Editing a nanobody against an HTH cro/C1-type domain protein

The target, an HTH cro/C1-type domain-containing protein from Alphaproteobacteria: MLMSGRQCSAARSLLGWSSAQLAEAAKVGQATVKRFEAGDSVRDTSVGAIRAALEEAGLMFIAAGESATTGGEGVRRRT

The starting nanobody: QVQLVESGGRLVQTGGSLRLSCAASGDIFSIEAMGWFRQAPGKEREFVAAIDVEDGTGYYADSVAGRFTISRDNAKNTVALQMNSLKPEDTAIYYCAAIVMEDDDDHTFYWGQGTQVTVSS

The site combined a helical face of the target, from R6 to L14, with a strand from L59 to I62. The binder's CDR2 and adjoining framework paired with the strand, CDR3 lay near target S9, S13 and S19, and acidic side chains met target R6. Residues are numbered sequentially along each chain, not by an antibody scheme. All structures and binding effects described here were computed, not measured. Each variant was compared with the template, the best design up to that point.

The first variant changed Y to W at position 59 and D to Y at position 105. Binder Y59 had rested against target A11, L14, L59 and F61, while D105 had formed a salt bridge with target R12 and hydrogen bonds with S19. The pair was predicted to be neutral and was not kept. Its pose was uncertain, and neither edit could be judged separately.

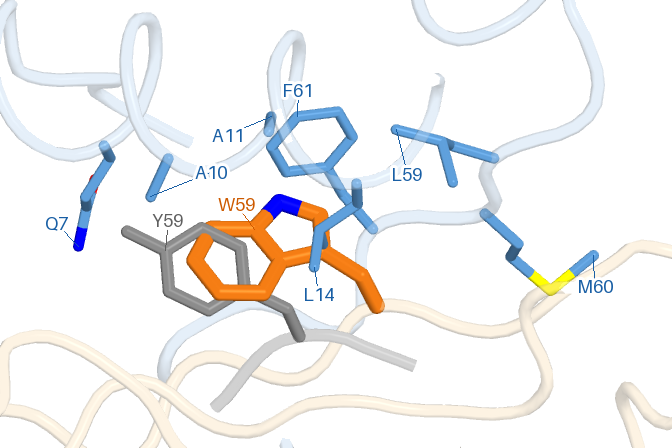
Y to W at position 59 near target A11, L14, L59 and F61, with the old side chain gray, the new one orange and target residues blue. Each close-up shows one of several predicted models, with close polar atoms joined by dashes; the description keeps to bonds found in a majority of the models.

The same tyrosine, on its nonpolar patch, was next changed alone, Y to K at position 59. Predicted binding was weaker, and no reliable pose emerged. A charged amine was probably a poor substitute for a ring among hydrophobic side chains.

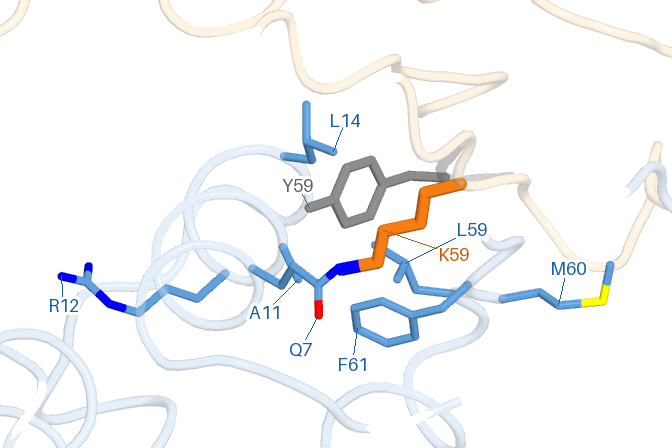
Y to K at position 59, overlaid on the template's pose near target A11, L14, L59 and F61.

An edit of G to V at position 56 replaced a CDR2 residue that only grazed target A64. The calculation disfavored it and could not place the binder with confidence. The loop may have needed a backbone conformation that glycine adopts more easily than branched valine.

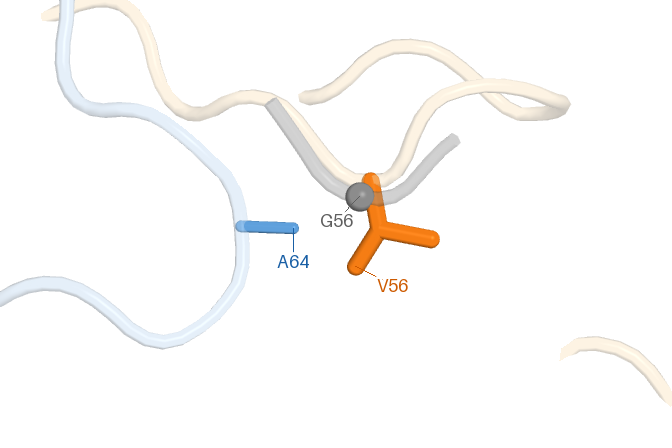
G to V at position 56, beside target A64.

In CDR3, H to N at position 107 replaced a ring that lay against target S13 and hydrogen-bonded to S9 and S13. Predicted binding was about the same. Asparagine lost the packing but kept the hydrogen bonds, suggesting that a smaller polar group sufficed.

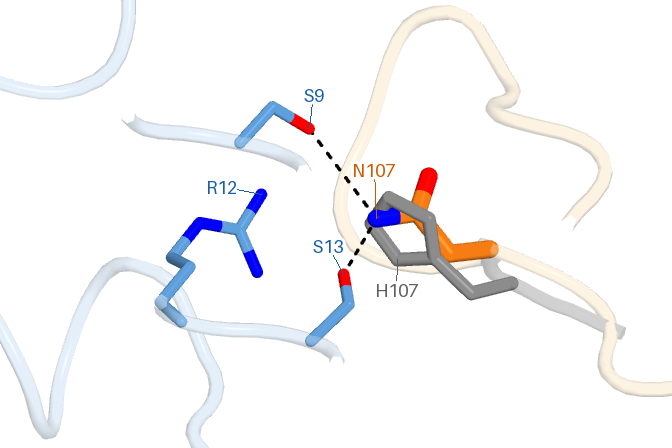
H to N at position 107, near target S9, R12 and S13.

Another variant combined Y to R at position 59 with I to T at position 99. Both original residues had touched target L14. It was a poorer predicted binder, with no dependable pose. Both edits made a hydrophobic contact more polar, so either could have been responsible.

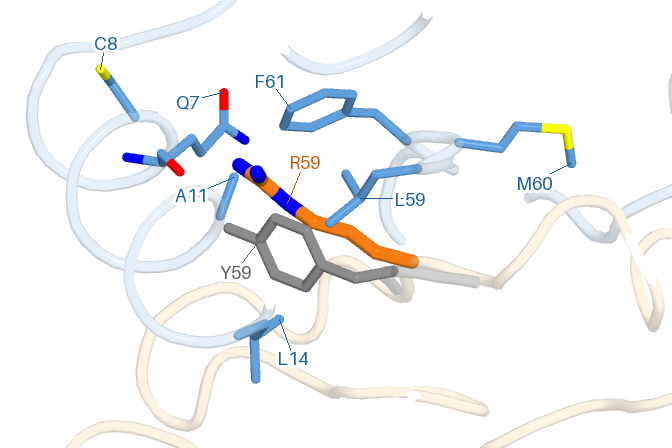
Y to R at position 59, overlaid on the template's pose near target A11, L14, L59 and F61.

The edit D to S at position 55 removed a charge that had only marginal contact with target Q7 and A64. It was predicted to be neutral, although the uncertain pose left the serine's contacts unknown.

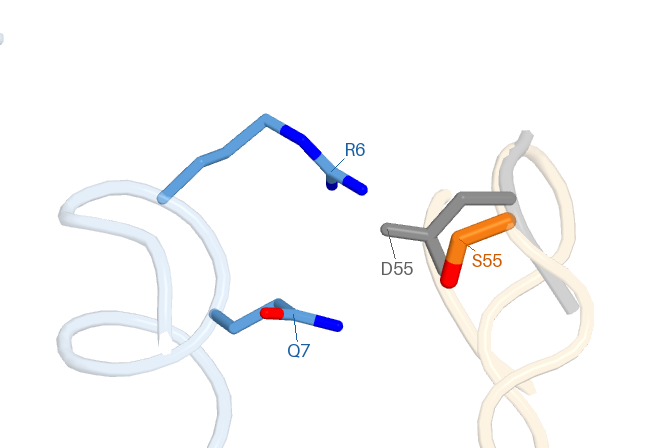
D to S at position 55, near target R6 and Q7.

With Y to D at position 59, a short acid replaced the ring covering target A11, L14, L59 and F61. This was predicted to be deleterious, and the pose was again unresolved. Since lysine had also fared poorly, the patch appeared unsuited to charge of either sign.

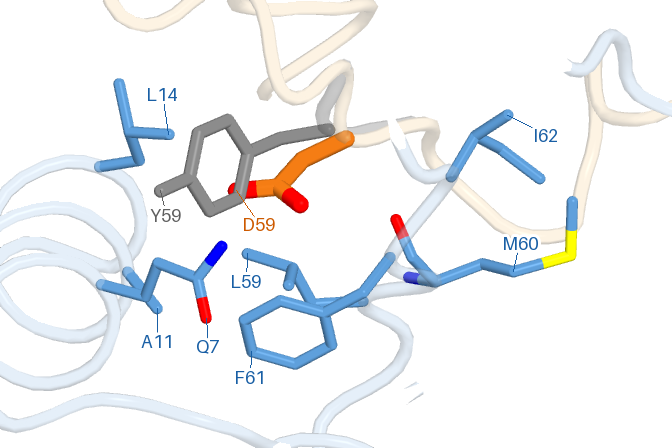
Y to D at position 59, overlaid on the template's pose near target A11, L14, L59 and F61.

Binder M101 lay against target S9 and A10 before the edit M to Q at position 101. The calculation showed no clear preference. Glutamine exchanged that packing for a hydrogen bond to S9, while binder E32 lost its salt bridge with target R6. Gains and losses may have balanced, and the starting design remained the template.

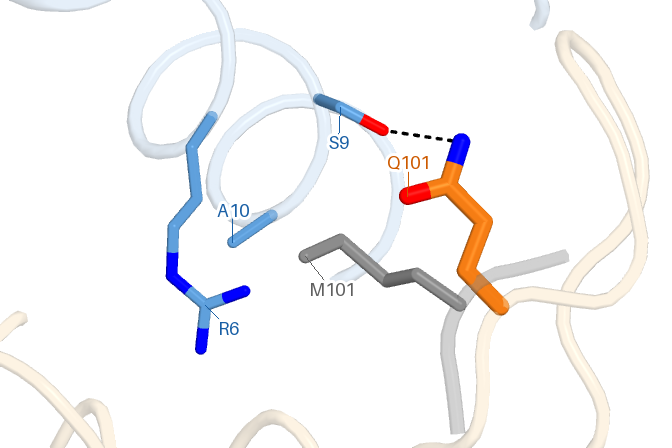
M to Q at position 101, near target R6, S9 and A10.

The next edit, G to L at position 58, altered a binder residue whose backbone hydrogen-bonded to that of target I62. It was favored by the calculation, and the variant became the template. The backbone bond persisted, and binder T57 now packed against target Q7. Leucine itself added no contact, so it may have helped by steadying a segment that glycine had left flexible.

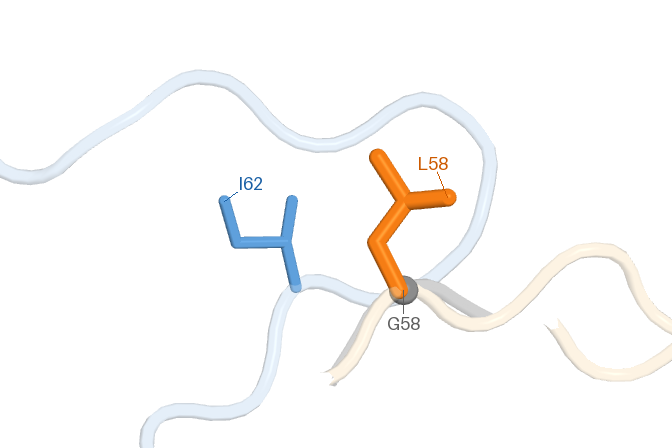
G to L at position 58, beside target I62.

In CDR1, A to L at position 33 enlarged a residue that had no consistent contact with the target. Predicted binding was much stronger, and this edit was also carried forward. Leucine reached target A10 and L14, while binder M101 gained contact with target R6 and binder D105 with target S18. The longer side chain probably filled a hydrophobic gap that alanine had left open.

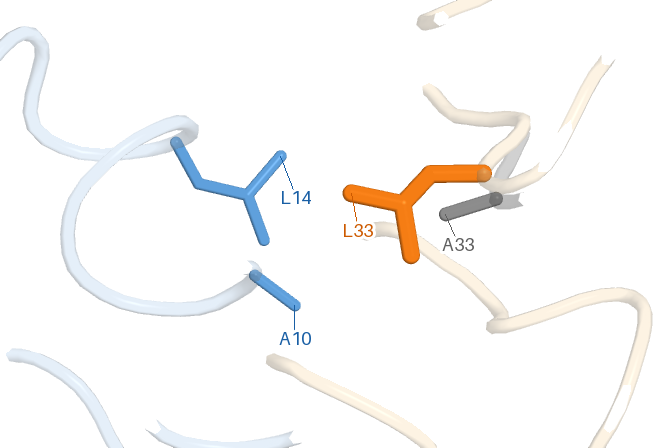
A to L at position 33, near target A10 and L14.

Two CDR2 edits followed together, D to K at position 52 and E to G at position 54. D52 had formed a salt bridge with target R6, and E54 had leaned against the same arginine. The calculation disfavored the pair. Lysine touched target R6 and A10 but brought like charges together, and glycine lost contact, although binder Y59 gained a hydrogen bond to the target Q7 backbone. Repulsion and lost packing were both plausible causes.

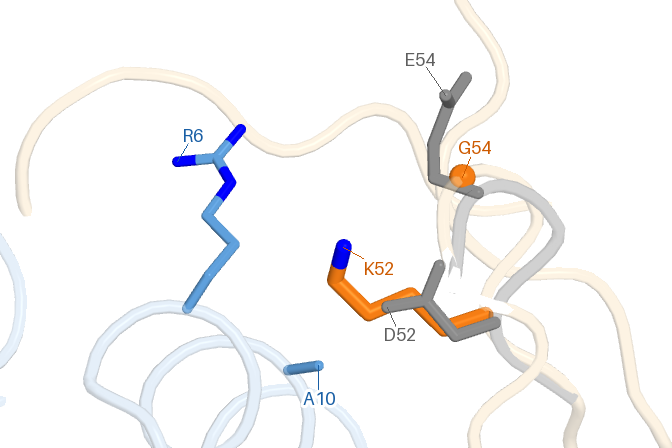
D to K at position 52 and E to G at position 54, near target R6 and A10.

The edit Y to F at position 59 removed only the hydroxyl from a ring that now covered target A10, A11, L14 and F61. The variant was a poorer predicted binder. Phenylalanine touched the same residues, so the contacts did not explain the result, though the hydroxyl evidently had some value.

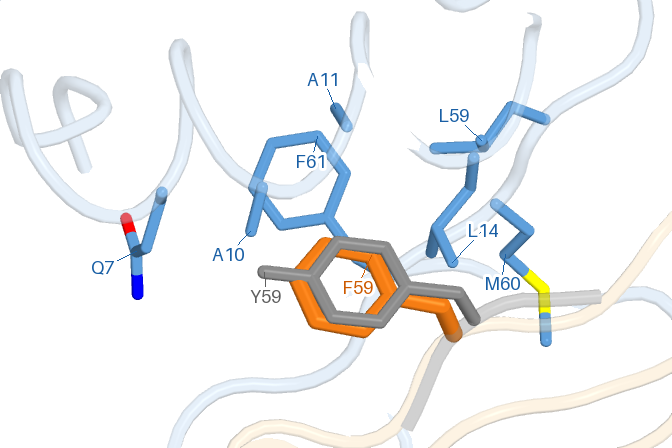
Y to F at position 59, near target A10, A11, L14 and F61.

The next variant paired T to S at position 57 with M to L at position 101. T57 had hydrogen-bonded to target Q7 and nestled against Q7, F61 and A63, while M101 had spanned target R6, S9 and A10. Predicted binding was far weaker. Serine kept only the hydrogen bond, leucine reached only A10, and binder H107 lost its hydrogen bond to target S13. Reduced packing was the likely cause, but the two edits could not be separated.

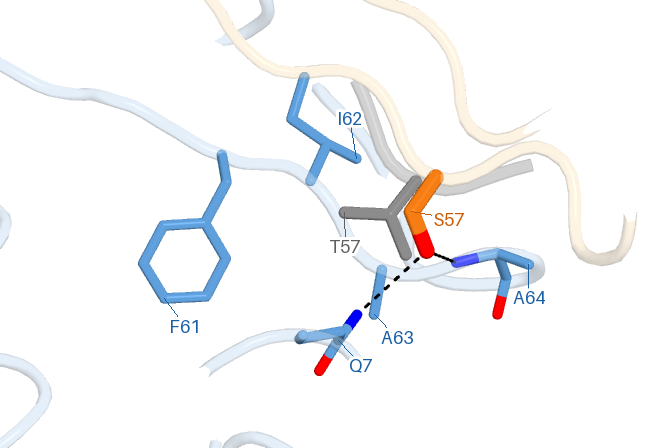
T to S at position 57, near target Q7, F61 and A63.

Binder D55, which in this template formed a salt bridge with target R6, was lengthened by the edit D to E at position 55. The effect was predicted to be neutral. Glutamate kept the bridge and added packing against R6, and binder Y60 gained contact with target I62. Those gains were perhaps offset as binder E54 lost contact with R6 and binder T57 with target F61.

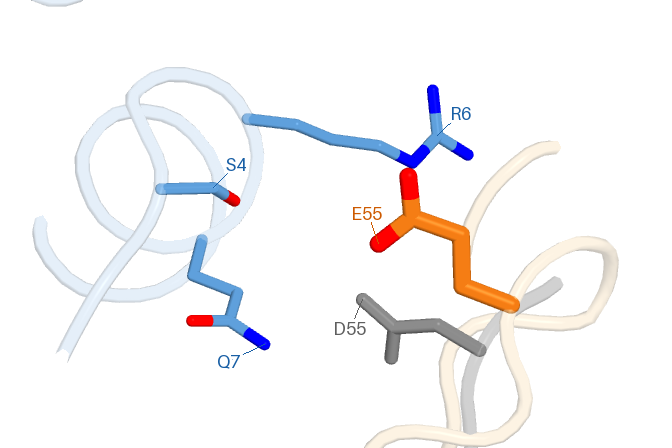
D to E at position 55, near target S4, R6 and Q7.

The threonine beside target Q7, F61 and A63 was then changed alone, T to Q at position 57. This was predicted to be deleterious. Glutamine retained the Q7 contacts and hydrogen-bonded to the target I62 backbone, but no longer touched F61 or A63. Binder Y60 also lost its packing with target M60. New contacts elsewhere, including a salt bridge from binder E54 to target R6, apparently did not make up for threonine's compact fit.

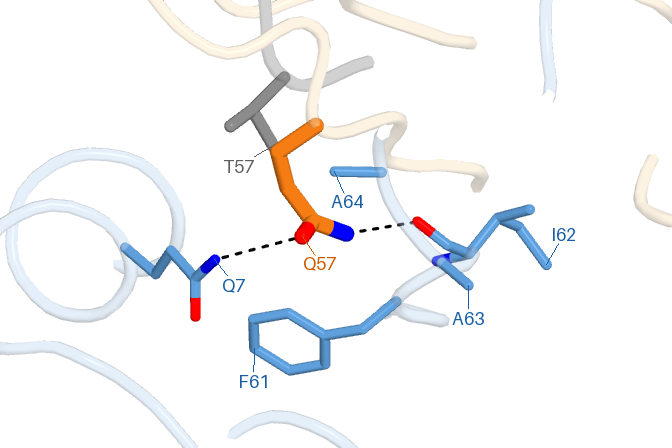
T to Q at position 57, near target Q7, F61, I62 and A63.

The edit I to Y at position 99 replaced a CDR3 residue that by now only brushed target L14. The calculation strongly disfavored it. Tyrosine lay against target S13 and hydrogen-bonded to it, but binder M101 lost contact with target S9. The bulky ring may have displaced the neighboring part of the loop.

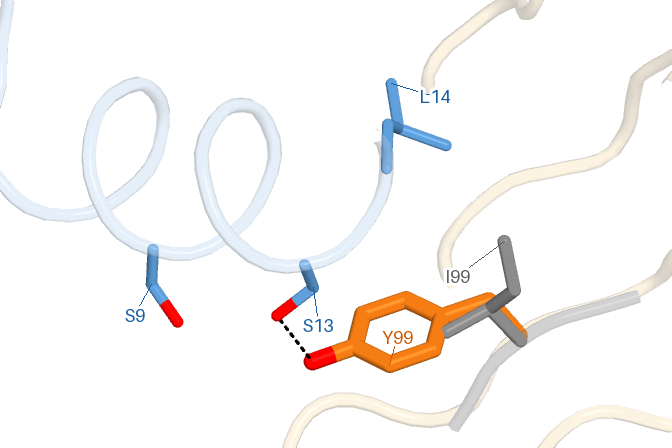
I to Y at position 99, near target S9, S13 and L14.

With D to E at position 52, the acid paired with target R6 grew by one methylene group. Predicted binding was weaker. The salt bridge disappeared, and glutamate merely skimmed target Q7 and A10. Binder L33 also lost contact with target L14, and binder E54 with R6. This position seemed to depend on side-chain length as well as charge.

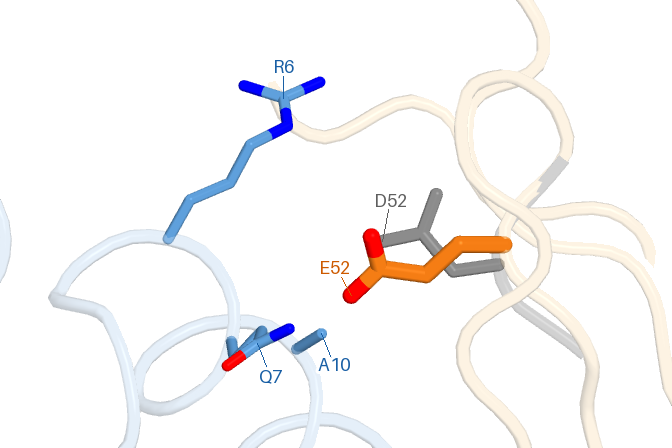
D to E at position 52, near target R6, Q7 and A10.

The leucine against target A10 and L14 was enlarged by the edit L to W at position 33. The result was a much poorer predicted binder. Tryptophan kept L14 but lost A10, binder M101 parted from target R6 and S9, and binder Y60 lost its packing with target M60. Although binder D105 gained a salt bridge with target K34, the ring was probably too large for the space leucine had filled.

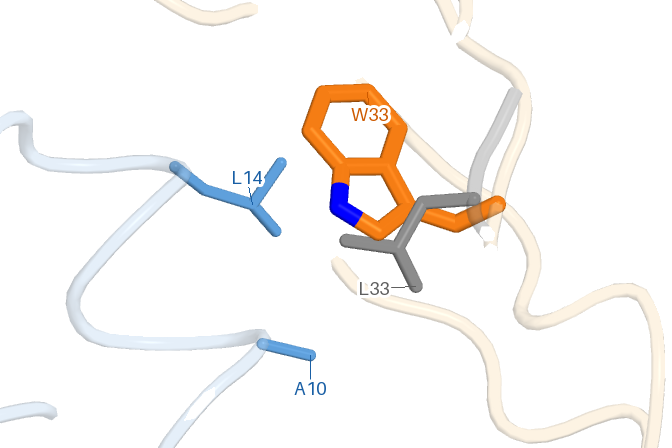
L to W at position 33, near target A10 and L14.

A further variant combined E to D at position 32 with H to R at position 107. E32 had been only loosely in contact with target R6, and H107 had lain against target S13 and hydrogen-bonded to it. The pair was predicted to be beneficial and became the template. Aspartate formed a salt bridge with R6, while arginine kept the S13 contacts and added a hydrogen bond to target S9. These gains presumably outweighed the like charge of nearby target R12, though neither edit was tested alone.

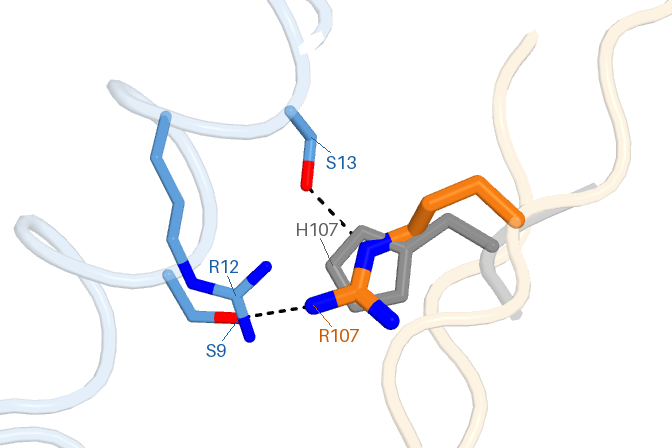
H to R at position 107, near target S9, R12 and S13.

That variant was the best overall, with a confidently modelled interface and much stronger predicted binding than the start. It carried E to D at position 32, A to L at position 33, G to L at position 58 and H to R at position 107.

The final sequence: QVQLVESGGRLVQTGGSLRLSCAASGDIFSIDLMGWFRQAPGKEREFVAAIDVEDGTLYYADSVAGRFTISRDNAKNTVALQMNSLKPEDTAIYYCAAIVMEDDDDRTFYWGQGTQVTVSS

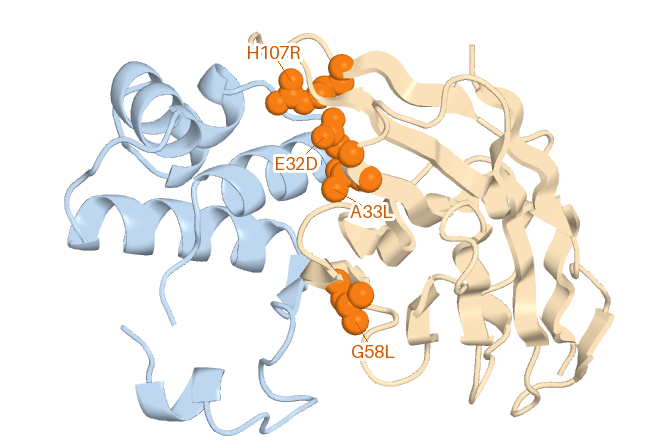
The final complex, with the target pale blue, the binder pale orange and the side chains that differ from the start as orange spheres.

For this target, the predictions favored a closely fitted hydrophobic center around target A10, A11, L14 and F61. The binder supplied it with leucine at position 33 and tyrosine at 59, supported by F37, F47 and A50. Along the target strand, the preferred design kept backbone hydrogen bonds from binder positions 58, 60 and 62, with leucine at 58 and a compact threonine at 57.

At the polar rim, the best predicted binder presented short acids at positions 32 and 52 to target R6, with M101 lying alongside, and an acid at 105 to target R12 and S19. Position 107 accepted several hydrogen-bonding side chains facing target S9 and S13. The calculation argued against charge or loss of the hydroxyl at position 59, large aromatic rings at 33 or 99, valine at 56, and longer side chains at 52 or 57.